The target is the dTTP/UTP pyrophosphatase of Halalkalibacterium halodurans. The site in question is a patch made of two stretches of loop and the helices next to them.

Target sequence: MKPLILASGSPRRKQLLEQMNVPFTVCKSTIDETFDPTFPPDEVVQQLARQKAQDVAKKHEDSFILAADTIVVFQGRILGKPATEQEARQMLSQLSDQSHEVLTGVALLHQGQVETFVETTEVRFWPLTDTEIETYLQTGEPFDKAGAYGIQGLGAYLVKELKGDYYNVVGLPLSRTVRALKVHGFSTRF

The binder is a 124-residue nanobody, which starts as: EVQLVESGGGVVQPGGSLRLSCAASGFTISSYLLYWYRQAAGIERELIASISKAGNTIYVDSVKGRFTISRDNSENTMYLQMNSLRAEDTGLYYCAAGERKRDGFIYGVDILYWGQGTLVTVSS

Predicted starting complex, target first:
């Protein structure tokens, strides 16, 4: 059986697959990942995941390819990563005491067949004080993450409630992905 | 000078086909998001199809299955293949090129270049 290729440079996605004892290698996509934000968010993440998988497949046509893309959606709009401390502060202030959605698109490709799906998790923040926001900004965690937070680290303090898959918020809807790998013909422990 | 020029418009009967072209000069399309818009008389210009740098396409429901957007980066040209044309498809067709941009922390699109338009008339 050919090994699984993870078409992602995300350390979090790598760690999640390692947690499930799925054997894989990493091959990051080299294609420009610019997306069109006028598309519905669920289509954006699926198209990006598909594009990453198809790019890597050009070099590995007989391998199983897994790709993913994760976005944060608030009031129907895709949020980026904060470019400045002020943007991060504004993001956290807007998300305070509100719900937002985290969407991960997953693409599985083998022998020219591609399957995509999207997993959505609703995340609710506590009401955040200015002091709490400033303290979190000082950690440095916000600045490489969409929505200016990471649930796995110190950003756990911000989250009041989840509706859906926790691992989806981390970066990969883990159990659904492994189950889809089985359906697609990849041999897993389960 | 930078410009987009549409061609291929004309008069066609219902059920007919046309192929529109959008040729770029003064810049290369490979770095842009590309769009077709349509404007019927008395109506605001509407987006009908888009194609990303990677070739991913989205269509509005009214043209899905009948129209196909494509890009040929080597010819610096975008196309719209229109099949099964209907009277409702009559209008002025524009191509456009845009870039993703951020307004604060929210993503949007900035249309940088517009074509002049090519008229499509579908009449019985």
């Amino acid at each position: 059986m050919k090994p699984l290729i993870l078409a992602s440079g995300s350390p979090r996605r790598k760690q999640l697959l390692e947690q499930m004892n799925v054997p894989f290698t990493v091959c990051k996509s080299t294609i420009d990942e610019t997306f069109d934000p006028t598309f519905p968010p669920d289509e954006v993440v699926q198209q990006l995941a598909r594009q990453k998988a198809q790019d890597v497949a050009k070099k590995h046509e007989d391998s199983f390819i897994l790709a993913a893309d994760t976005i944060v959606v608030f009031q129907g709009r895709i949020l980026g990563k904060p470019a400045t401390e002020q943007e991060a502060r504004q993001m956290l202030s807007q998300l305070s005491d509100q719900s937002h959605e985290v969407l991960t698109g997953v693409a599985l490709l083998h022998q020219g067949q591609v399957e995509t799906f999207v997993e959505t998790t609703e995340v609710r923040f506590w009401p955040l004080t200015d002091t709490e926001i400033e303290t979190y900004l000082q950690t440095g965690e916000p600045f490489d993450k969409a929505g200016a937070y990471g649930i796995q680290g110190l950003g756990a303090y911000l989250v009041k409630e989840l509706k859906g898959d926790y691992y989806n918020v981390v970066g990969l809807p883990l159990s659904r992905t492994v189950r889809a790998l089985k359906v697609h013909g990849f041999s897993t422990r389960f | 000078e930078v410009q987009l020029v549409e061609s291929g418009g004309g008069v066609v009967q219902p059920g007919g086909s046309l192929r529109l072209s959008c040729a770029a000069s003064g810049f290369t399309i490979s770095s842009y998001l590309l769009y077709w818009y349509r404007q019927a008389a008395g109506i605001e210009r509407e987006l009908i199809a888009s194609i990303s740098k990677a070739g991913n396409t989205i269509y509005v429901d009214s043209v899905k299955g009948r129209f196909t957007i494509s890009r040929d980066n080597s010819e610096n040209t975008m196309y719209l293949q229109m099949n099964s044309l209907r009277a409702e498809d009559t209008g002025l067709y524009y191509c456009a090129a845009g870039e993703r941009k951020r307004d604060g922390f929210i993503y949007g699109v900035d249309i940088l270049y517009w074509g002049q338009g090519t008229l499509v008339t579908v009449s019985s």

Numbering runs sequentially along each chain, with no antibody scheme. Every structure and every change in binding here is a computational prediction that no measurement has confirmed. The starting design, which has no reliably modelled position on the target, is the first running best.

Y107N, in CDR3, may render the binder less potent at binding the target than the running best, according to the prediction. It trades a large aromatic ring for a small amide. Neither design can be placed with confidence, so there are no contacts to explain the drop. Y107 stays.

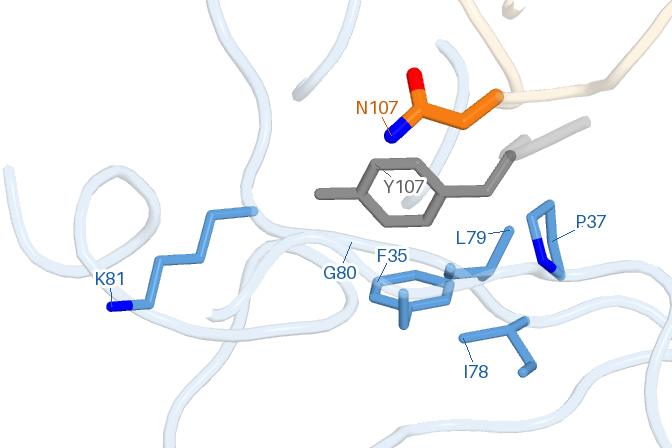
Y107N near target F35, P37 and I78 to K81, with the old side chain in gray, the new one in orange and target residues in blue. In every panel, a dashed line is a polar contact in that particular model; the description keeps to bonds found in a majority of the models.

For Y107V, the predicted binding outlook is likely negative. Valine is hydrophobic where asparagine is polar, yet both fall short, which suggests that tyrosine's size or ring matters. With the binding mode still uncertain, that is only an inference. The starting design stands.

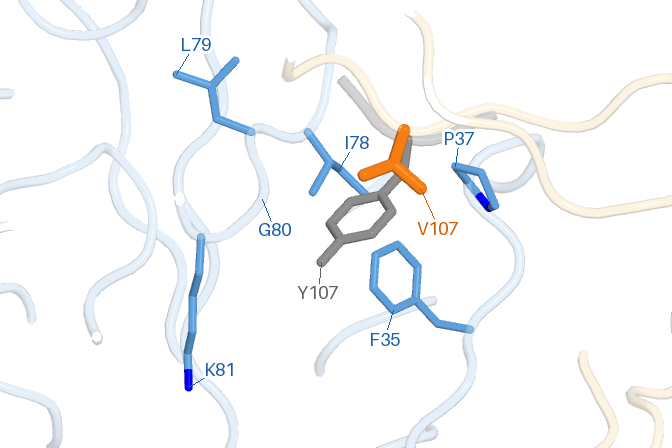
Y107V with target F35, P37 and I78 to K81.

As a result of F105R, also in CDR3, predicted affinity decreases. A hydrophobic ring becomes a flexible, positively charged side chain, but again there is no trustworthy complex to interpret, and the mutation is dropped.

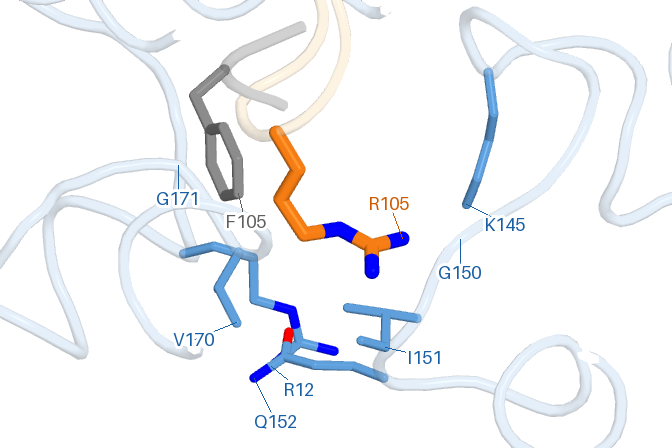
F105R, with the old binder laid onto the new pose, near target R12, K145, I151, Q152 and V170.

Of the two, the running best and the I58R variant, the better predicted binder is the variant, by a wide margin. With isoleucine at this CDR2 position the nanobody has no settled placement. With arginine it does: R58 lies against target F39 and P40 and forms a salt bridge with target E43. Arginine plausibly suits the spot because its hydrocarbon stem can cover the two rings while its charged tip reaches the carboxylate. I58R is carried forward.

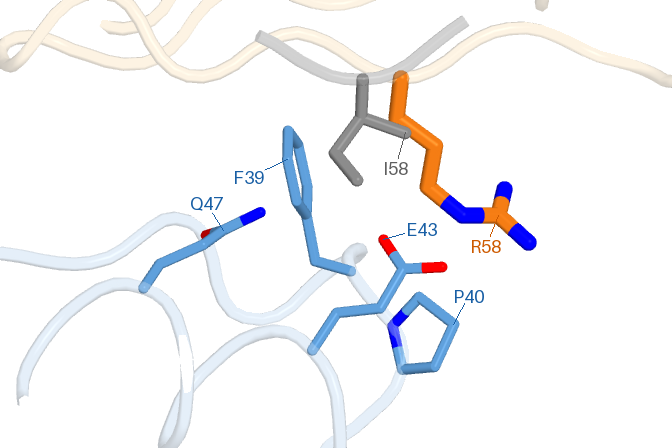
I58R with target F39, P40, E43 and Q47.

A54T, in CDR2, is predicted to render the binder far less potent than the running best. Alanine rests against target Q51, and threonine keeps that contact while adding a hydrogen bond to it, so the contacts don't explain the loss. Perhaps a branched side chain is awkward in this space. A54 stays.

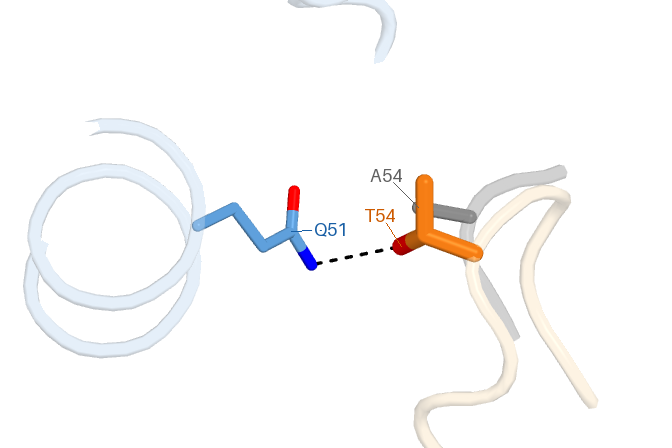
A54T beside target Q51.

The computed outlook for R100L, in CDR3, is likely neutral. Leucine sits against target T34, F35 and P37 just as arginine does, suggesting that nonpolar contact is enough in this version of the binder. With no clear gain, R100 is retained.

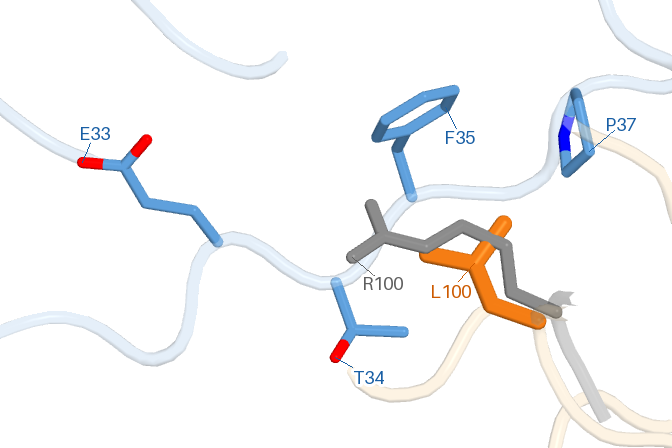
R100L with target E33, T34, F35 and P37.

With N56Q, in CDR2, modelled affinity falls sharply. Asparagine touches target Q47 and hydrogen-bonds to target Q51, whereas the glutamine variant can't be reliably placed. The amide is the same and the chain just one methylene longer, so exact reach probably matters here. N56 stays.

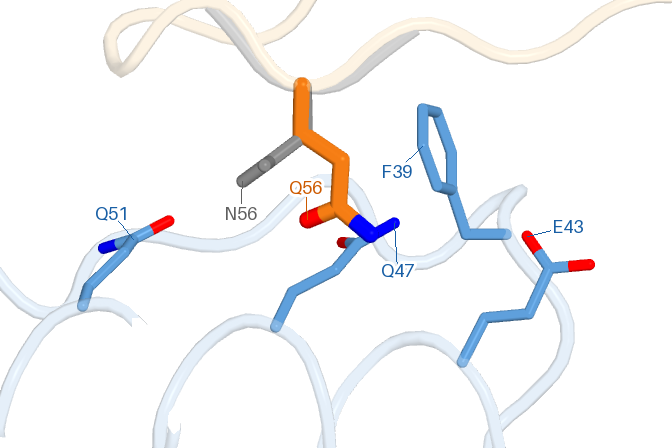
N56Q, with the variant laid onto the earlier design's pose, near target F39, E43, Q47 and Q51.

Between the running best and the F105H variant, the prediction strongly favors the running best. F105 nestles among target L79, Q90, M91 and Q94, and its backbone hydrogen-bonds to that of target G80. With histidine, the complex is no longer well defined. A smaller, more polar ring is presumably a poor partner for the leucine and methionine, a reading that also fits F105R.

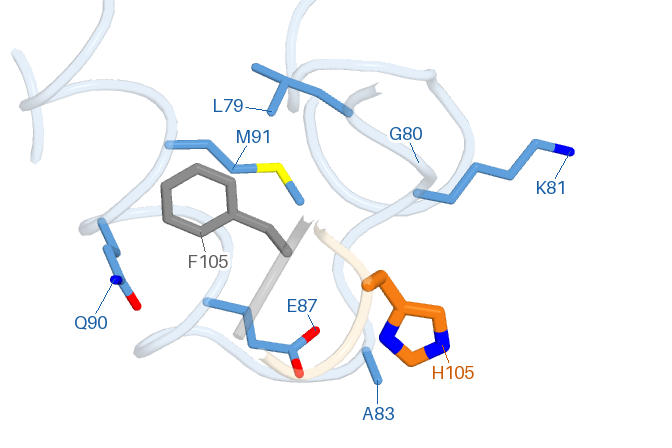
F105H with target L79, G80, K81, A83, E87, Q90 and M91.

Y35R, in CDR1, may leave the binder much less potent, going by the prediction. The tyrosine both leans on target D36 and hydrogen-bonds to it, while the arginine variant has no dependable pose. Arginine beside an aspartate looks attractive on paper, but the rigid ring may hold its hydrogen-bonding group in a way a flexible chain can't. Y35 stays.

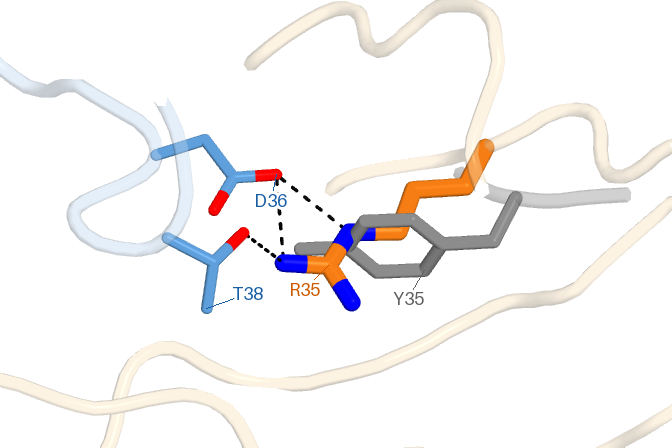
Y35R with target D36 and T38.

For G108I, in CDR3, the predicted outlook is likely positive. Glycine only grazes target P37, and isoleucine only brushes target P37 and R77, which hardly accounts for the gain. One possibility is that replacing glycine with a branched residue restricts the loop in a useful conformation. The running best is now I58R/G108I.

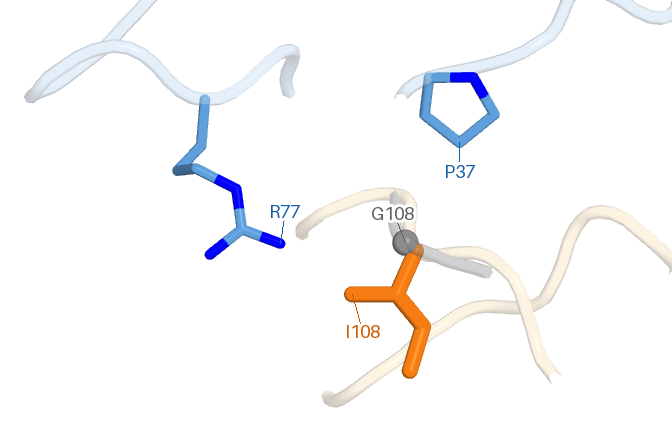
G108I with target P37 and R77.

As a result of V109P, next along CDR3, expected affinity drops steeply. Proline keeps valine's contacts with target P37 and T38, but things shift elsewhere. Binder L47 picks up target T38 and binder N56 picks up target F39, while binder Y107 loses target P37. Proline's constrained backbone may distort CDR3 at a cost the new contacts don't repay. V109 stays.

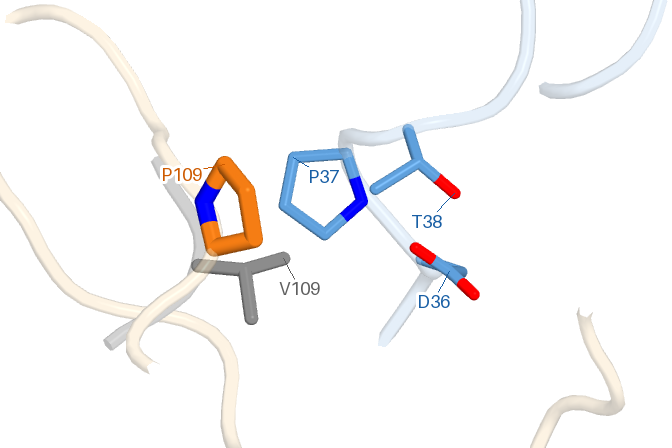
V109P with target D36, P37 and T38.

Of the running best and the S50R variant, the better binder is predicted to be the variant. Serine at this CDR2 position contacts target F39. Arginine keeps that contact and adds hydrogen bonds to target T38, including its backbone, and binder N56 also comes to rest on target F39. The longer side chain likely reaches polar groups that serine can't. The running best becomes S50R/I58R/G108I.

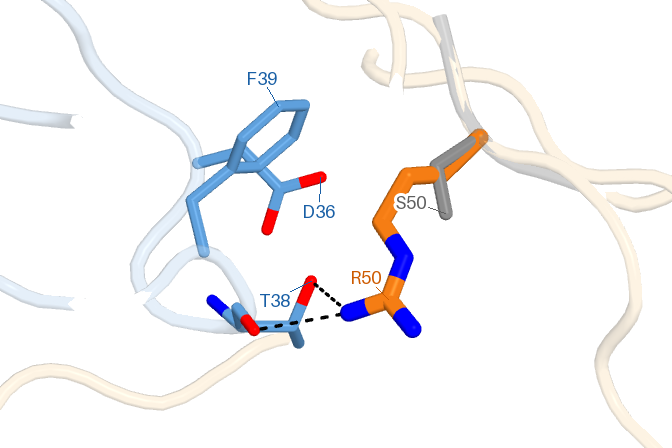
S50R with target D36, T38 and F39.

R100L, made on this running best, is predicted to render the binder far less potent. Both residues still lie against target T34, F35 and P37, so the contacts offer no explanation. The same mutation comes out about neutral before G108I and S50R are added, which shows that tolerance in one background need not transfer to another. R100 stays.

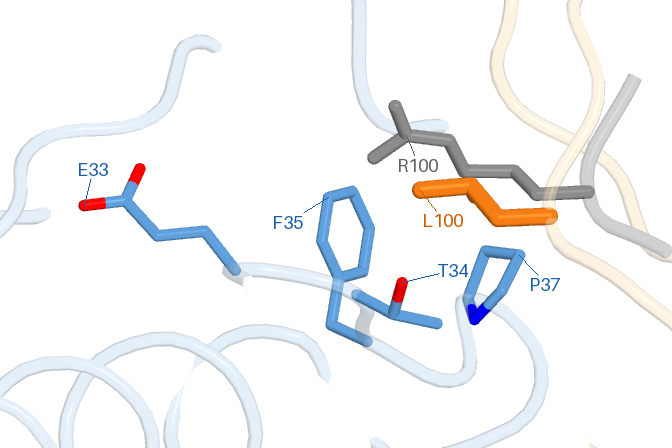
R100L beside target E33, T34, F35 and P37.

S30G, in CDR1, has a likely neutral computed outlook. Neither serine nor glycine makes lasting contact with the target, which fits the lack of effect. The mutation is not kept.

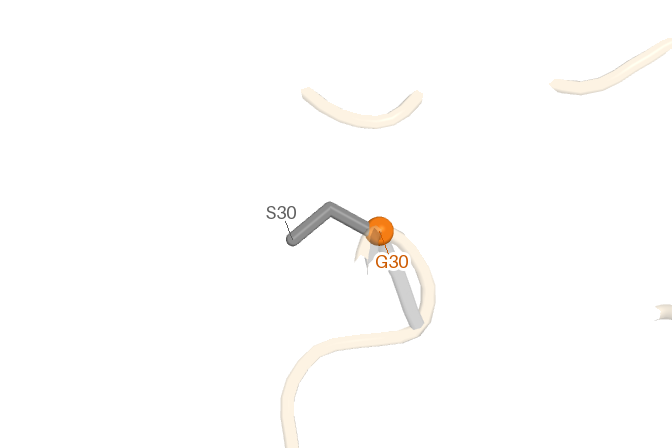
S30G, with no target residue close enough to be drawn.

With F105H on the current running best, predicted affinity decreases greatly. This time the variant has a pose to inspect. Histidine keeps the backbone hydrogen bond with target G80 and the contact with M91, but loses target L79, Q90 and Q94. Binder N56 also loses its hydrogen bond to target Q51. Backbone pairing alone appears insufficient without phenylalanine's broader packing, and F105 stays.

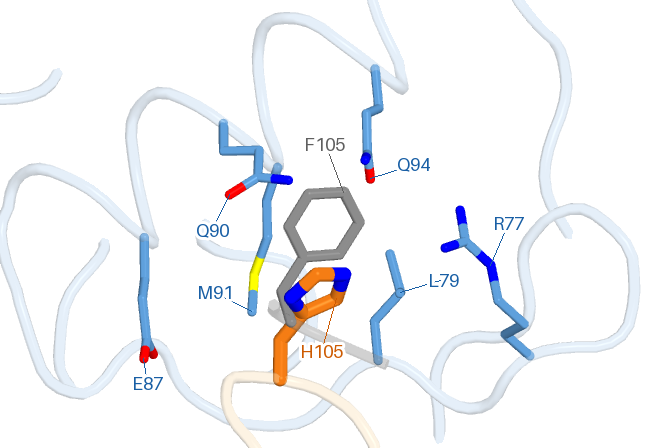
F105H with target R77, L79, E87, Q90, M91 and Q94.

The best design overall is S50R/I58R/G108I. It is predicted to bind far better than the start, and its interface is modelled with confidence.

Final sequence: EVQLVESGGGVVQPGGSLRLSCAASGFTISSYLLYWYRQAAGIERELIARISKAGNTRYVDSVKGRFTISRDNSENTMYLQMNSLRAEDTGLYYCAAGERKRDGFIYIVDILYWGQGTLVTVSS

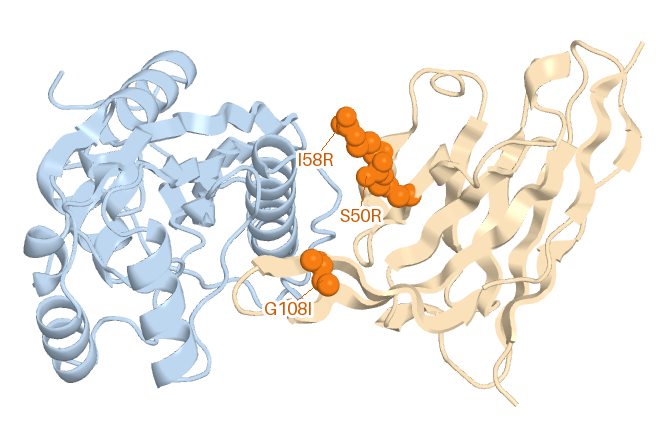
The whole final complex, with the target in pale blue, the binder in pale orange and the side chains that differ from the start as orange spheres.

So what does this target want? Along target T38 to E43, the predictions favor long side chains that combine packing with a polar tip: arginine at binder 58 for F39, P40 and E43, and arginine at binder 50 for T38 and F39. Near target Q47 and Q51 they favor compact residues, alanine at binder 54 and asparagine at 56. Target D36 is better served by tyrosine at binder 35 than by arginine.

In CDR3, the predictions favor the aromatic pair F105 and Y107. F105 covers the patch around target L79 and M91. In the final model Y107 spans both target loops, touching F35, P37 and I78 to G80, and pairs its backbone with that of I78. Isoleucine is preferred to glycine at binder 108, and binder V109 and R100 are worth keeping against the loop around target P37. Binder K53 and R102 form salt bridges with target D32 and E87 respectively, though no variant tests their worth.

The predictions argue against smaller or more polar replacements for the two CDR3 aromatics, extra bulk at 54 or 56, proline at 109, leucine at 100 in the final background, and adding arginine merely because an acidic target residue is nearby.